# Substitutions in a nanobody modelled against a DUF1508 protein

The starting design was a 126-residue nanobody directed at a DUF1508 domain-containing protein from Chryseobacterium. It sat with all three complementarity-determining regions (CDRs) against the target's strands and adjoining loops.

Target sequence: MAKYIIRKSFDGKYWWVLIAPNGDNLLTSDAYTSKEGCLNGVQTSKESLKDSNFKMLMTARKYEPYFTQIADNYQILARSEIYPAAYARDAATDTVKNYAADAVIEDLS

Starting nanobody: QVQLVESGGGLVQPGGSLRLSCAASGSDFMFRAHGWYRQAPGKQRELVAHINANGNIKYADSVKGRFTISRDNAKNTVYLQMNSLKPEDTAVYYCNEGDGFFSGGGSIGNDEYASWGQGTQVTVSS

Modelled complex:
Amino acid sequence: MAKYIIRKSFDGKYWWVLIAPNGDNLLTSDAYTSKEGCLNGVQTSKESLKDSNFKMLMTARKYEPYFTQIADNYQILARSEIYPAAYARDAATDTVKNYAADAVIEDLS
Amino acid sequence: QVQLVESGGGLVQPGGSLRLSCAASGSDFMFRAHGWYRQAPGKQRELVAHINANGNIKYADSVKGRFTISRDNAKNTVYLQMNSLKPEDTAVYYCNEGDGFFSGGGSIGNDEYASWGQGTQVTVSS
Repeated sequence: MAKYIIRKSFDGKYWWVLIAPNGDNLLTSDAYTSKEGCLNGVQTSKESLKDSNFKMLMTARKYEPYFTQIADNYQILARSEIYPAAYARDAATDTVKNYAADAVIEDLS
Repeated sequence: QVQLVESGGGLVQPGGSLRLSCAASGSDFMFRAHGWYRQAPGKQRELVAHINANGNIKYADSVKGRFTISRDNAKNTVYLQMNSLKPEDTAVYYCNEGDGFFSGGGSIGNDEYASWGQGTQVTVSS
């Protein structure tokens, strides 16, 4: 079962991560100023699962593959881990598409 | 690989203003984080201002209220407006473009994997 985990930092900001069924970290969000905003971000992430919602990138200096999930309005929702190869990055996007919509939410904030 | 060119540095009197520009080459500018850092002689390079891909901004405490980071995605350019300059602001100013994780998500925009410009000298002298 994949899950979104809601976290709160000591500076009062909220963020979420999406964890794959195998325990891998798939996505880490930007910071939100409120839990409501963070939970809305999770819902938007669950709804942003088209090919157009994923931007395939390479790191600027070392040219290592990763991706971002973007909303239809081009807001960047979250960033993936850095992968050792493009095929691993691409497989991780498929995992997000397959599991995010039904992922449970675990509030650890 | 992204190339970054800083401009706008110079000599200015205390209380004066400068605007730094950093032109980036590359097609992915809007999806990346950008920052301005500075290094005075004999000191470590320090963060001045950072803007992530979503527009979230962080400033060093020493520059809050005086400096403003901004960017223009259409021009692939990051700016640093520096007002009320002090002799302590004298340094080489560097811009960077990075792939660092979002600041609230467990990573700060100071990314060792970032691309750096060559720097522009800012000198504040009476």

Every structure and binding outcome here is a prediction, with no experimental measurement behind it. Residues are numbered sequentially along each chain, not by an antibody scheme, and belong to the nanobody unless identified as the target's.

In CDR1, Asp28 formed a salt bridge with target Lys55, Phe31 lay against target Lys55, Leu57, Ile70 and Ile76, and Arg32 hydrogen-bonded to the backbone of target Met58. In CDR2, Asn52, Asn54 and Asn56 all hydrogen-bonded to target Asp30. In CDR3, Asp99 engaged target Thr59, Ala60, Tyr66 and Arg79, Phe101 rested on target Arg79, and Tyr113 made a backbone hydrogen bond with target Arg61.

Each mutant was made from the best design so far, called the incumbent, and compared with it.

## Arg32 to Leu and Ile108 to Leu

The mutant carrying Arg32 to Leu and Ile108 to Leu was expected to come out behind the incumbent. Arg32 had bonded to the backbone of target Met58 and lain against target Ala60, whereas leucine, whose side chain cannot donate a hydrogen bond, only grazed target Tyr66. The pose shifted, and Asn54 lost its bond to target Asp30. Position 108 in CDR3 made no steady contact in either form, so the arginine's removal was the likelier cause.

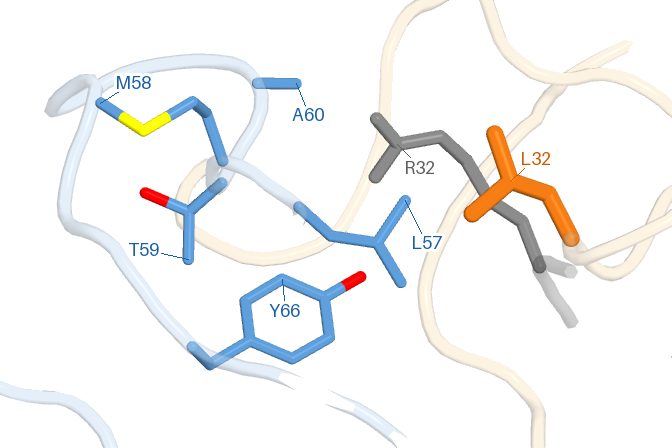
Arg32 to Leu near target Met58, Ala60 and Tyr66, with the old side chain gray, the new one orange and target residues blue. In every panel, a dashed line is a polar contact in that particular model; only those that persist from model to model count as bonds in the text.

## Ser103 to Gly and Tyr113 to Asp

Changing Ser103 to Gly and Tyr113 to Asp, both in CDR3, gave a gain in predicted affinity. Ser103 had made no steady contact, but the more flexible glycine formed a backbone-to-backbone hydrogen bond with target Ser29. Position 113 exchanged its backbone bond to target Arg61 for a salt bridge with target Lys62. Either contact could have helped, and both substitutions were carried forward.

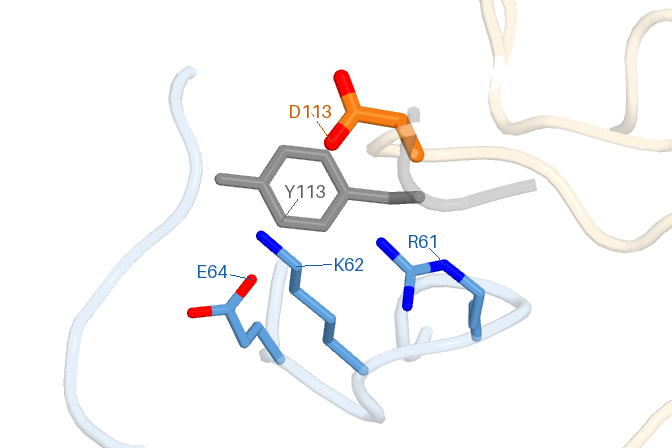
Tyr113 to Asp beside target Arg61, Lys62 and Glu64.

## Asn54 to Gly and Ser115 to Val

With Asn54 to Gly and Ser115 to Val set against the incumbent, the predicted advantage went to the mutant. Glycine gave up hydrogen bonds to target Asp30 and the backbone of target Ile76. At the end of CDR3, however, valine settled against target Ala60 and Arg61, which serine had only brushed. The added nonpolar packing may have outweighed the lost bonds, or glycine may have eased the CDR2 turn. Both substitutions were kept.

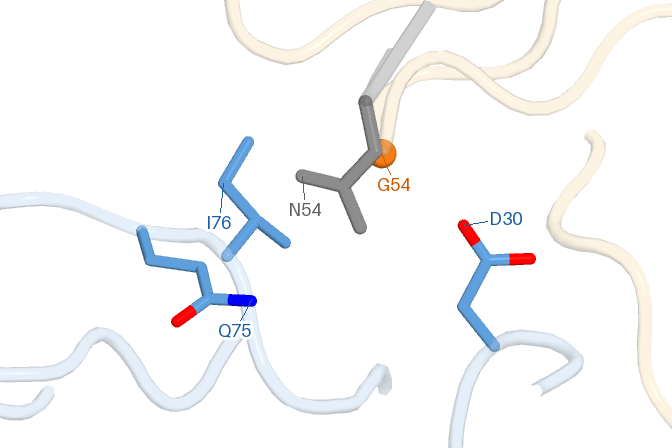
Asn54 to Gly near target Asp30, Gln75 and Ile76.

## Asp99 to Trp and Gly103 to Lys

In predicted binding, Asp99 to Trp with Gly103 to Lys was a long step backward. Tryptophan lay against target Thr59, Tyr66, Arg79 and Ile82, but the hydrogen bonds from Asp99 to target Ala60, Tyr66 and Arg79 were gone. Lys103 lost glycine's light contact with target Trp15, Thr28 and Ser29. Bulk apparently made a poor replacement for polar bonds, although the lysine may have shared the blame.

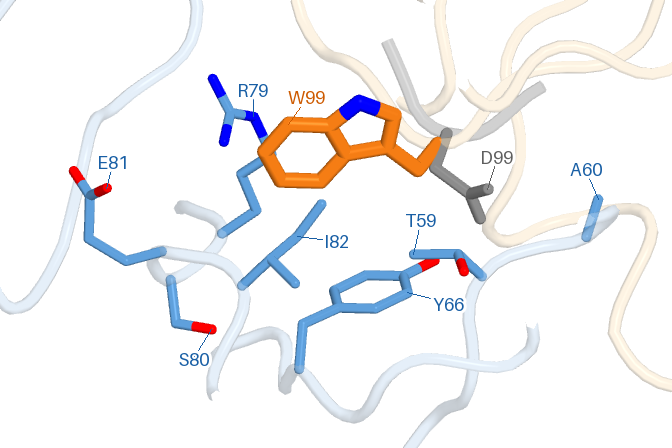
Asp99 to Trp among target Thr59, Ala60, Tyr66, Arg79 and Ile82.

## Asn56 to Arg

Bearing Asn56 to Arg, the nanobody was predicted to bind less strongly. Asparagine had fitted against target Asp30, hydrogen-bonding to it and to the backbone of target Ala31. Arginine replaced these contacts with a salt bridge to the same aspartate, while Asp99 lost its backbone bond to target Arg79. The short amide's fit seemed to be worth more than a complementary charge.

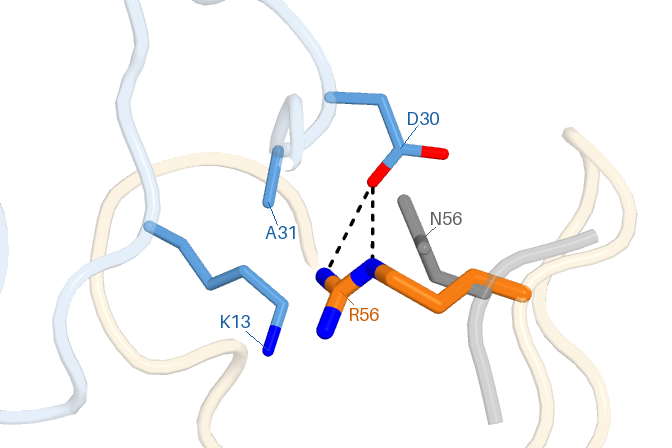
Asn56 to Arg near target Lys13, Asp30 and Ala31.

## Gly103 to Arg

The forecast for Gly103 to Arg was worse binding. Glycine had skimmed target Trp15, Thr28 and Ser29, while arginine found no steady partner. Several nanobody phenylalanines gained packing, but Asp99 lost its hold on target Tyr66. A long side chain here probably rearranged CDR3 at a cost to contacts elsewhere in the loop.

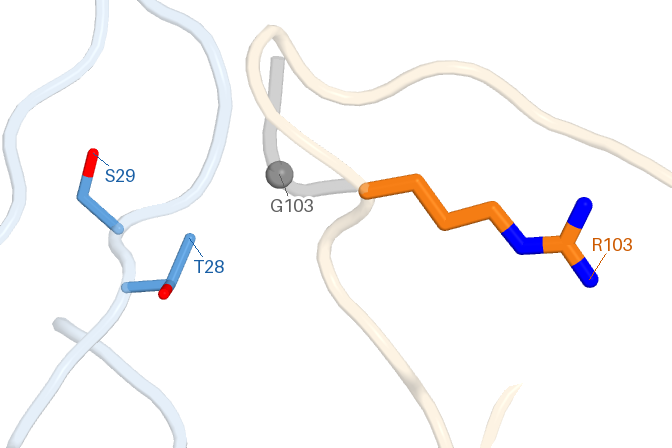
Gly103 to Arg near target Thr28 and Ser29.

## Gly55 to Val and Phe101 to Pro

A mutant combining Gly55 to Val and Phe101 to Pro was expected to finish far behind the incumbent. Position 55 in CDR2 stayed at the fringe of target Asp30. Phe101 had spread across target Ser29, Asp30, Ile76, Ala78 and Arg79, whereas proline met target Thr68, Ile76 and Arg79. The Asp28 salt bridge to target Lys55 also broke. Losing the aromatic ring and constraining the backbone plausibly hurt, though neither substitution was tested alone.

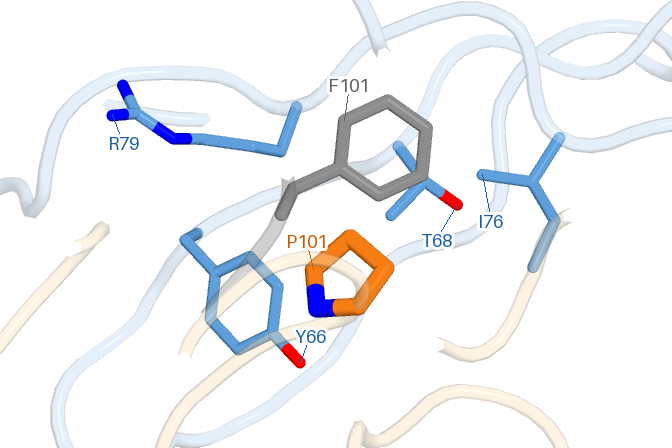
Phe101 to Pro near target Thr68, Ile76 and Arg79, with the old binder laid onto the new pose.

## Phe31 to Glu and Gly105 to Asn

Phe31 to Glu with Gly105 to Asn brought a large loss of predicted affinity. Glutamate gained a salt bridge to target Lys55 but no longer reached target Ile70 and Ile76, nonpolar residues better suited to a ring than a carboxylate. In CDR3, Asn105 lost only a faint contact with target Trp15, which suggested that position 31 mattered more.

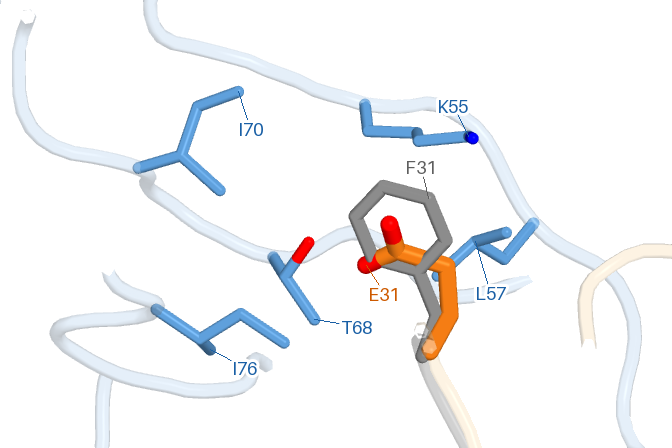
Phe31 to Glu among target Lys55, Leu57, Ile70 and Ile76.

## Asp113 to Tyr

For Asp113 to Tyr, the predicted advantage lay heavily with the incumbent. There, Asp113 rested against target Lys62 and bonded through its backbone to target Arg61, despite the like charge of target Glu64 nearby. The restored tyrosine lay instead against target Thr59, Tyr66, Arg79 and Ile82, largely the surface used by Asp99. This lone reversion supported the aspartate's value, perhaps because its charge held the loop near the target's basic residues.

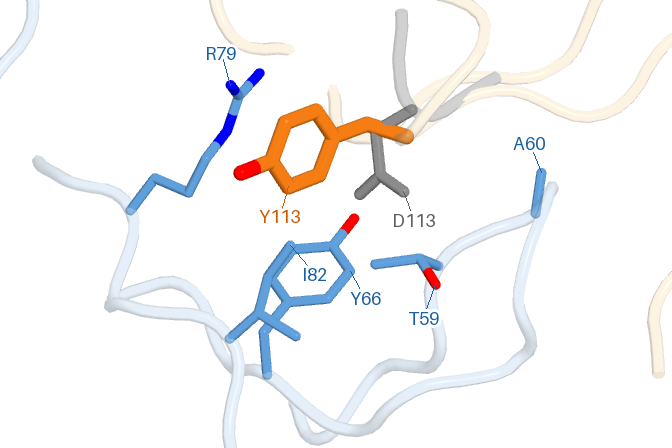
Asp113 to Tyr near target Thr59, Tyr66, Arg79 and Ile82, with the old binder laid onto the new pose.

## Arg32 to Asp and Phe102 to His

In computed binding, Arg32 to Asp with Phe102 to His was a major setback. Aspartate lost the arginine's hydrogen bonds to target Met58 and Tyr66, and His102 in CDR3 lost the phenylalanine's contact with target Ala31. The pose moved, and Asp99 lost its bonds to target Ala60 and Tyr66. Reversing the charge at position 32 may have upset a polar network shared with Asp99.

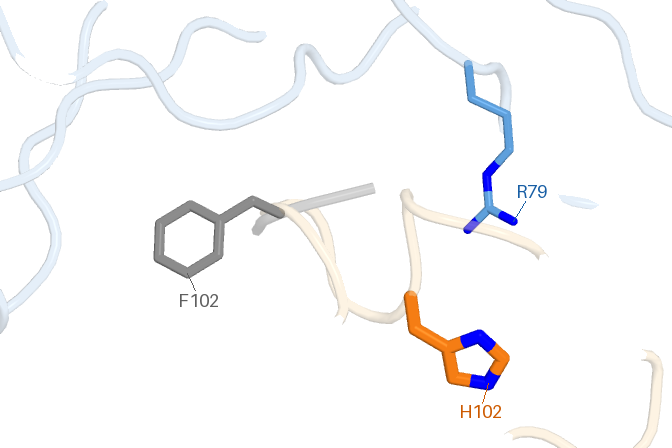
Phe102 to His with target Arg79, the old binder laid onto the new pose.

## Arg32 to Phe and Gly105 to Thr

Carrying Arg32 to Phe and Gly105 to Thr, the nanobody was predicted to bind far less strongly. It could not be placed reliably on the target, so no new contacts were available to explain the result. Chemically, a phenyl ring could not have reproduced the arginine's hydrogen bonds to target Met58 and Tyr66.

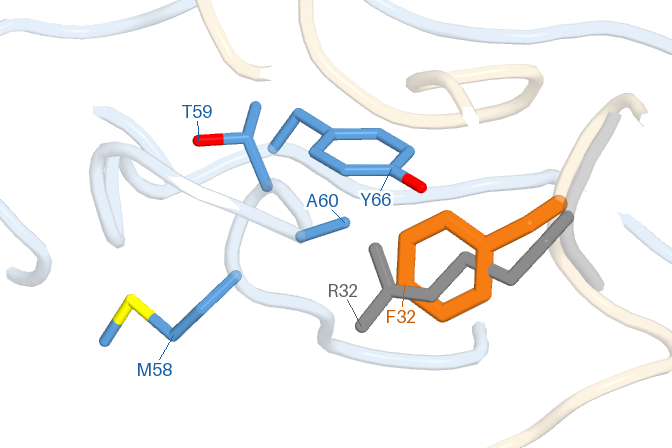
Arg32 to Phe near target Met58, Ala60 and Tyr66, with the mutant laid onto the incumbent's pose.

## Asp99 to Trp and Gly104 to Val

The forecast for Asp99 to Trp with Gly104 to Val was much worse binding. Asp99 had supplied several hydrogen bonds, while Gly104 had only brushed target Trp15. The mutant's position on the target was too uncertain to assign contacts. Both Trp99 mutants had now fared badly, which cast suspicion on tryptophan, but each had also lost a CDR3 glycine.

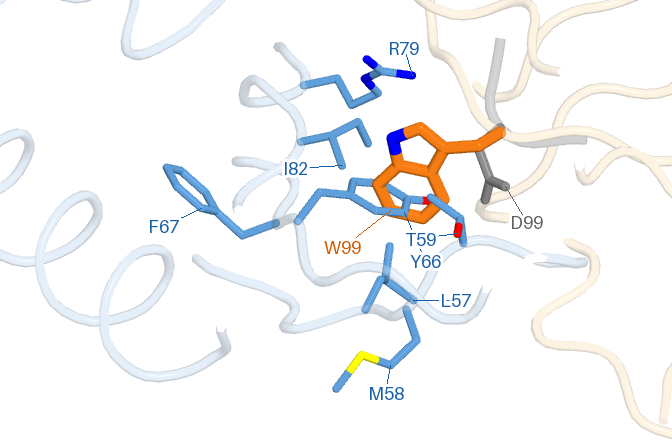
Asp99 to Trp near target Thr59, Tyr66 and Arg79, with the mutant laid onto the incumbent's pose.

## Gly100 to Leu and Phe101 to Arg

The CDR3 pair Gly100 to Leu and Phe101 to Arg was expected to trail the incumbent by a wide margin. Leucine gained packing and a backbone bond with target Arg79, but Asp99 lost its own bond to that residue. Arg101 kept none of the phenylalanine's broad contact, possibly because target Arg79 repelled its positive charge.

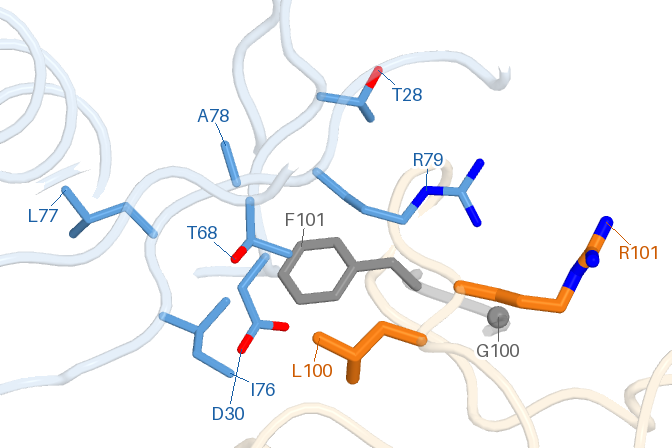
Gly100 to Leu and Phe101 to Arg near target Asp30, Ile76, Ala78 and Arg79.

## Arg32 to Phe and Asn56 to Lys

Arg32 to Phe with Asn56 to Lys produced a steep fall in predicted affinity. Lysine kept the bond to the backbone of target Ala31 and formed a salt bridge with target Asp30. Phe32 still lay against target Ala60 but lacked the bonds to target Met58 and Tyr66, and Asp99 also lost its bond to that tyrosine. Position 32 was therefore the stronger suspect.

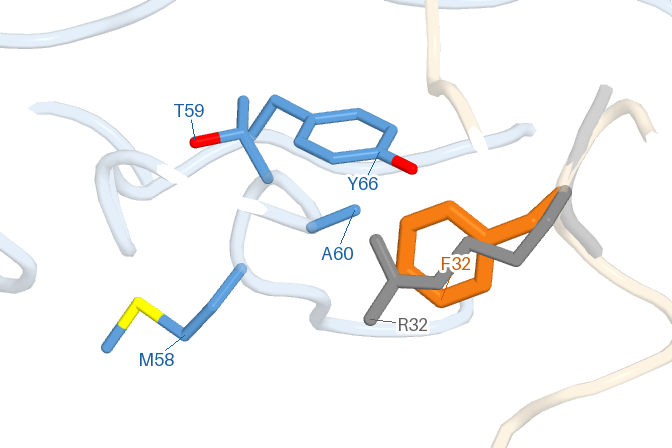
Arg32 to Phe beside target Met58, Thr59, Ala60 and Tyr66.

## Phe31 to Met and Gly103 to Ser

Against Phe31 to Met with Gly103 to Ser, the incumbent held the predicted advantage. Methionine retained contact with target Lys55, Leu57 and Ile76 and gained a backbone bond to target Arg79, but missed target Ile70. Ser103 only grazed target Asp30 and Ala31. The loss was milder than in the Glu31 mutant, consistent with a nonpolar preference, although the accompanying substitutions differed.

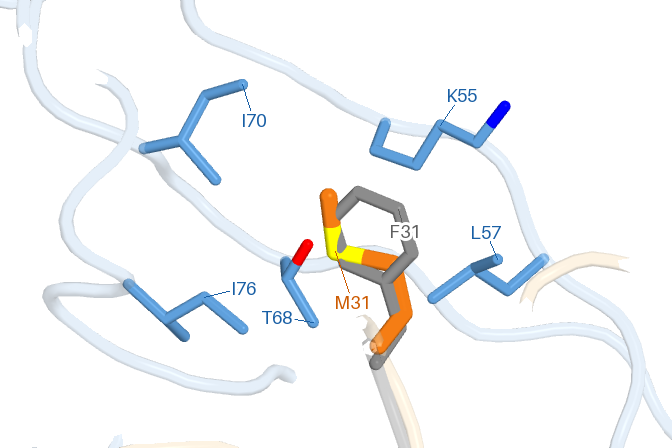
Phe31 to Met among target Lys55, Leu57, Ile70 and Ile76.

## Ala53 to Pro

In predicted binding, Ala53 to Pro was an improvement over the incumbent, and it was kept. Both residues made only glancing contact with target Ile76, so local contacts did not explain the gain. Elsewhere, Gly100 gained a backbone bond to target Arg79 and Phe102 met target Thr28. Proline may have stiffened CDR2 in a favorable shape.

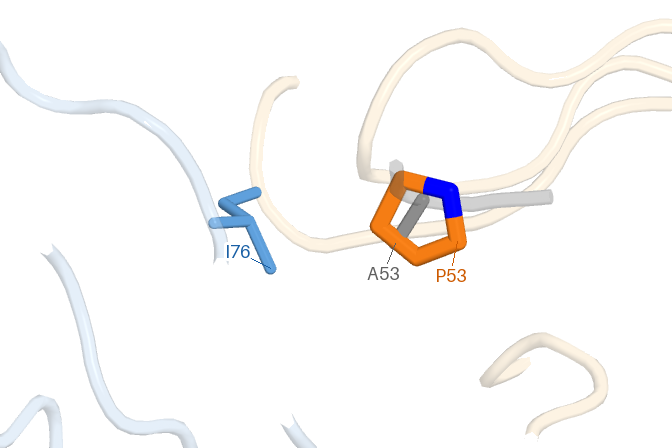
Ala53 to Pro beside target Ile76.

## The final design and what the target favored

The best design carried Ala53 to Pro, Asn54 to Gly, Ser103 to Gly, Tyr113 to Asp and Ser115 to Val. It was predicted to bind far better than the starting nanobody, with a confidently modelled interface.

Final nanobody: QVQLVESGGGLVQPGGSLRLSCAASGSDFMFRAHGWYRQAPGKQRELVAHINPGGNIKYADSVKGRFTISRDNAKNTVYLQMNSLKPEDTAVYYCNEGDGFFGGGGSIGNDEDAVWGQGTQVTVSS

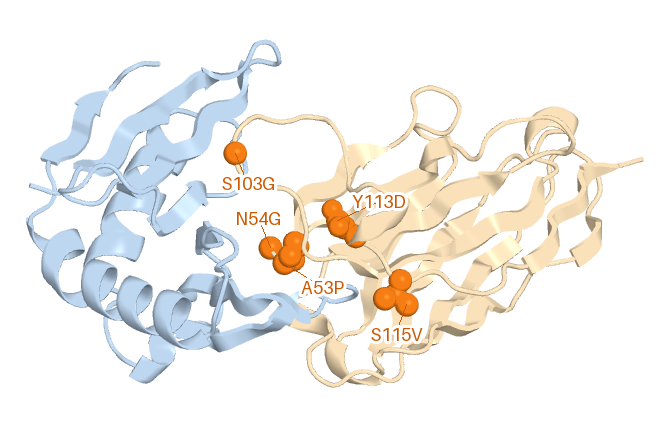
The final complex, with the target pale blue, the nanobody pale orange and side chains that differ from the start as orange spheres.

The predictions favored a polar core of Arg32 and Asp99, bonded to target Tyr66 and the backbone of target Met58 and Ala60. Around it they favored aromatic packing: Phe31 against target Leu57 and Ile76, and a CDR3 phenylalanine over target Ala78 and Arg79, a role that passed from Phe101 to Phe102 in the final model. Short amides at 52 and 56 suited target Asp30, and acidic residues at 28 and 113 paired with target Lys55 and Lys62. Proline was favored at 53, as were Gly54, Gly103 and the small nonpolar Val115, though those three arrived in paired substitutions.

The predictions weighed against replacing the polar core with hydrophobic bulk, putting charges in place of the aromatic rings, or placing long side chains at 103. A new salt bridge or extra packing generally did not make up for disturbing those contacts.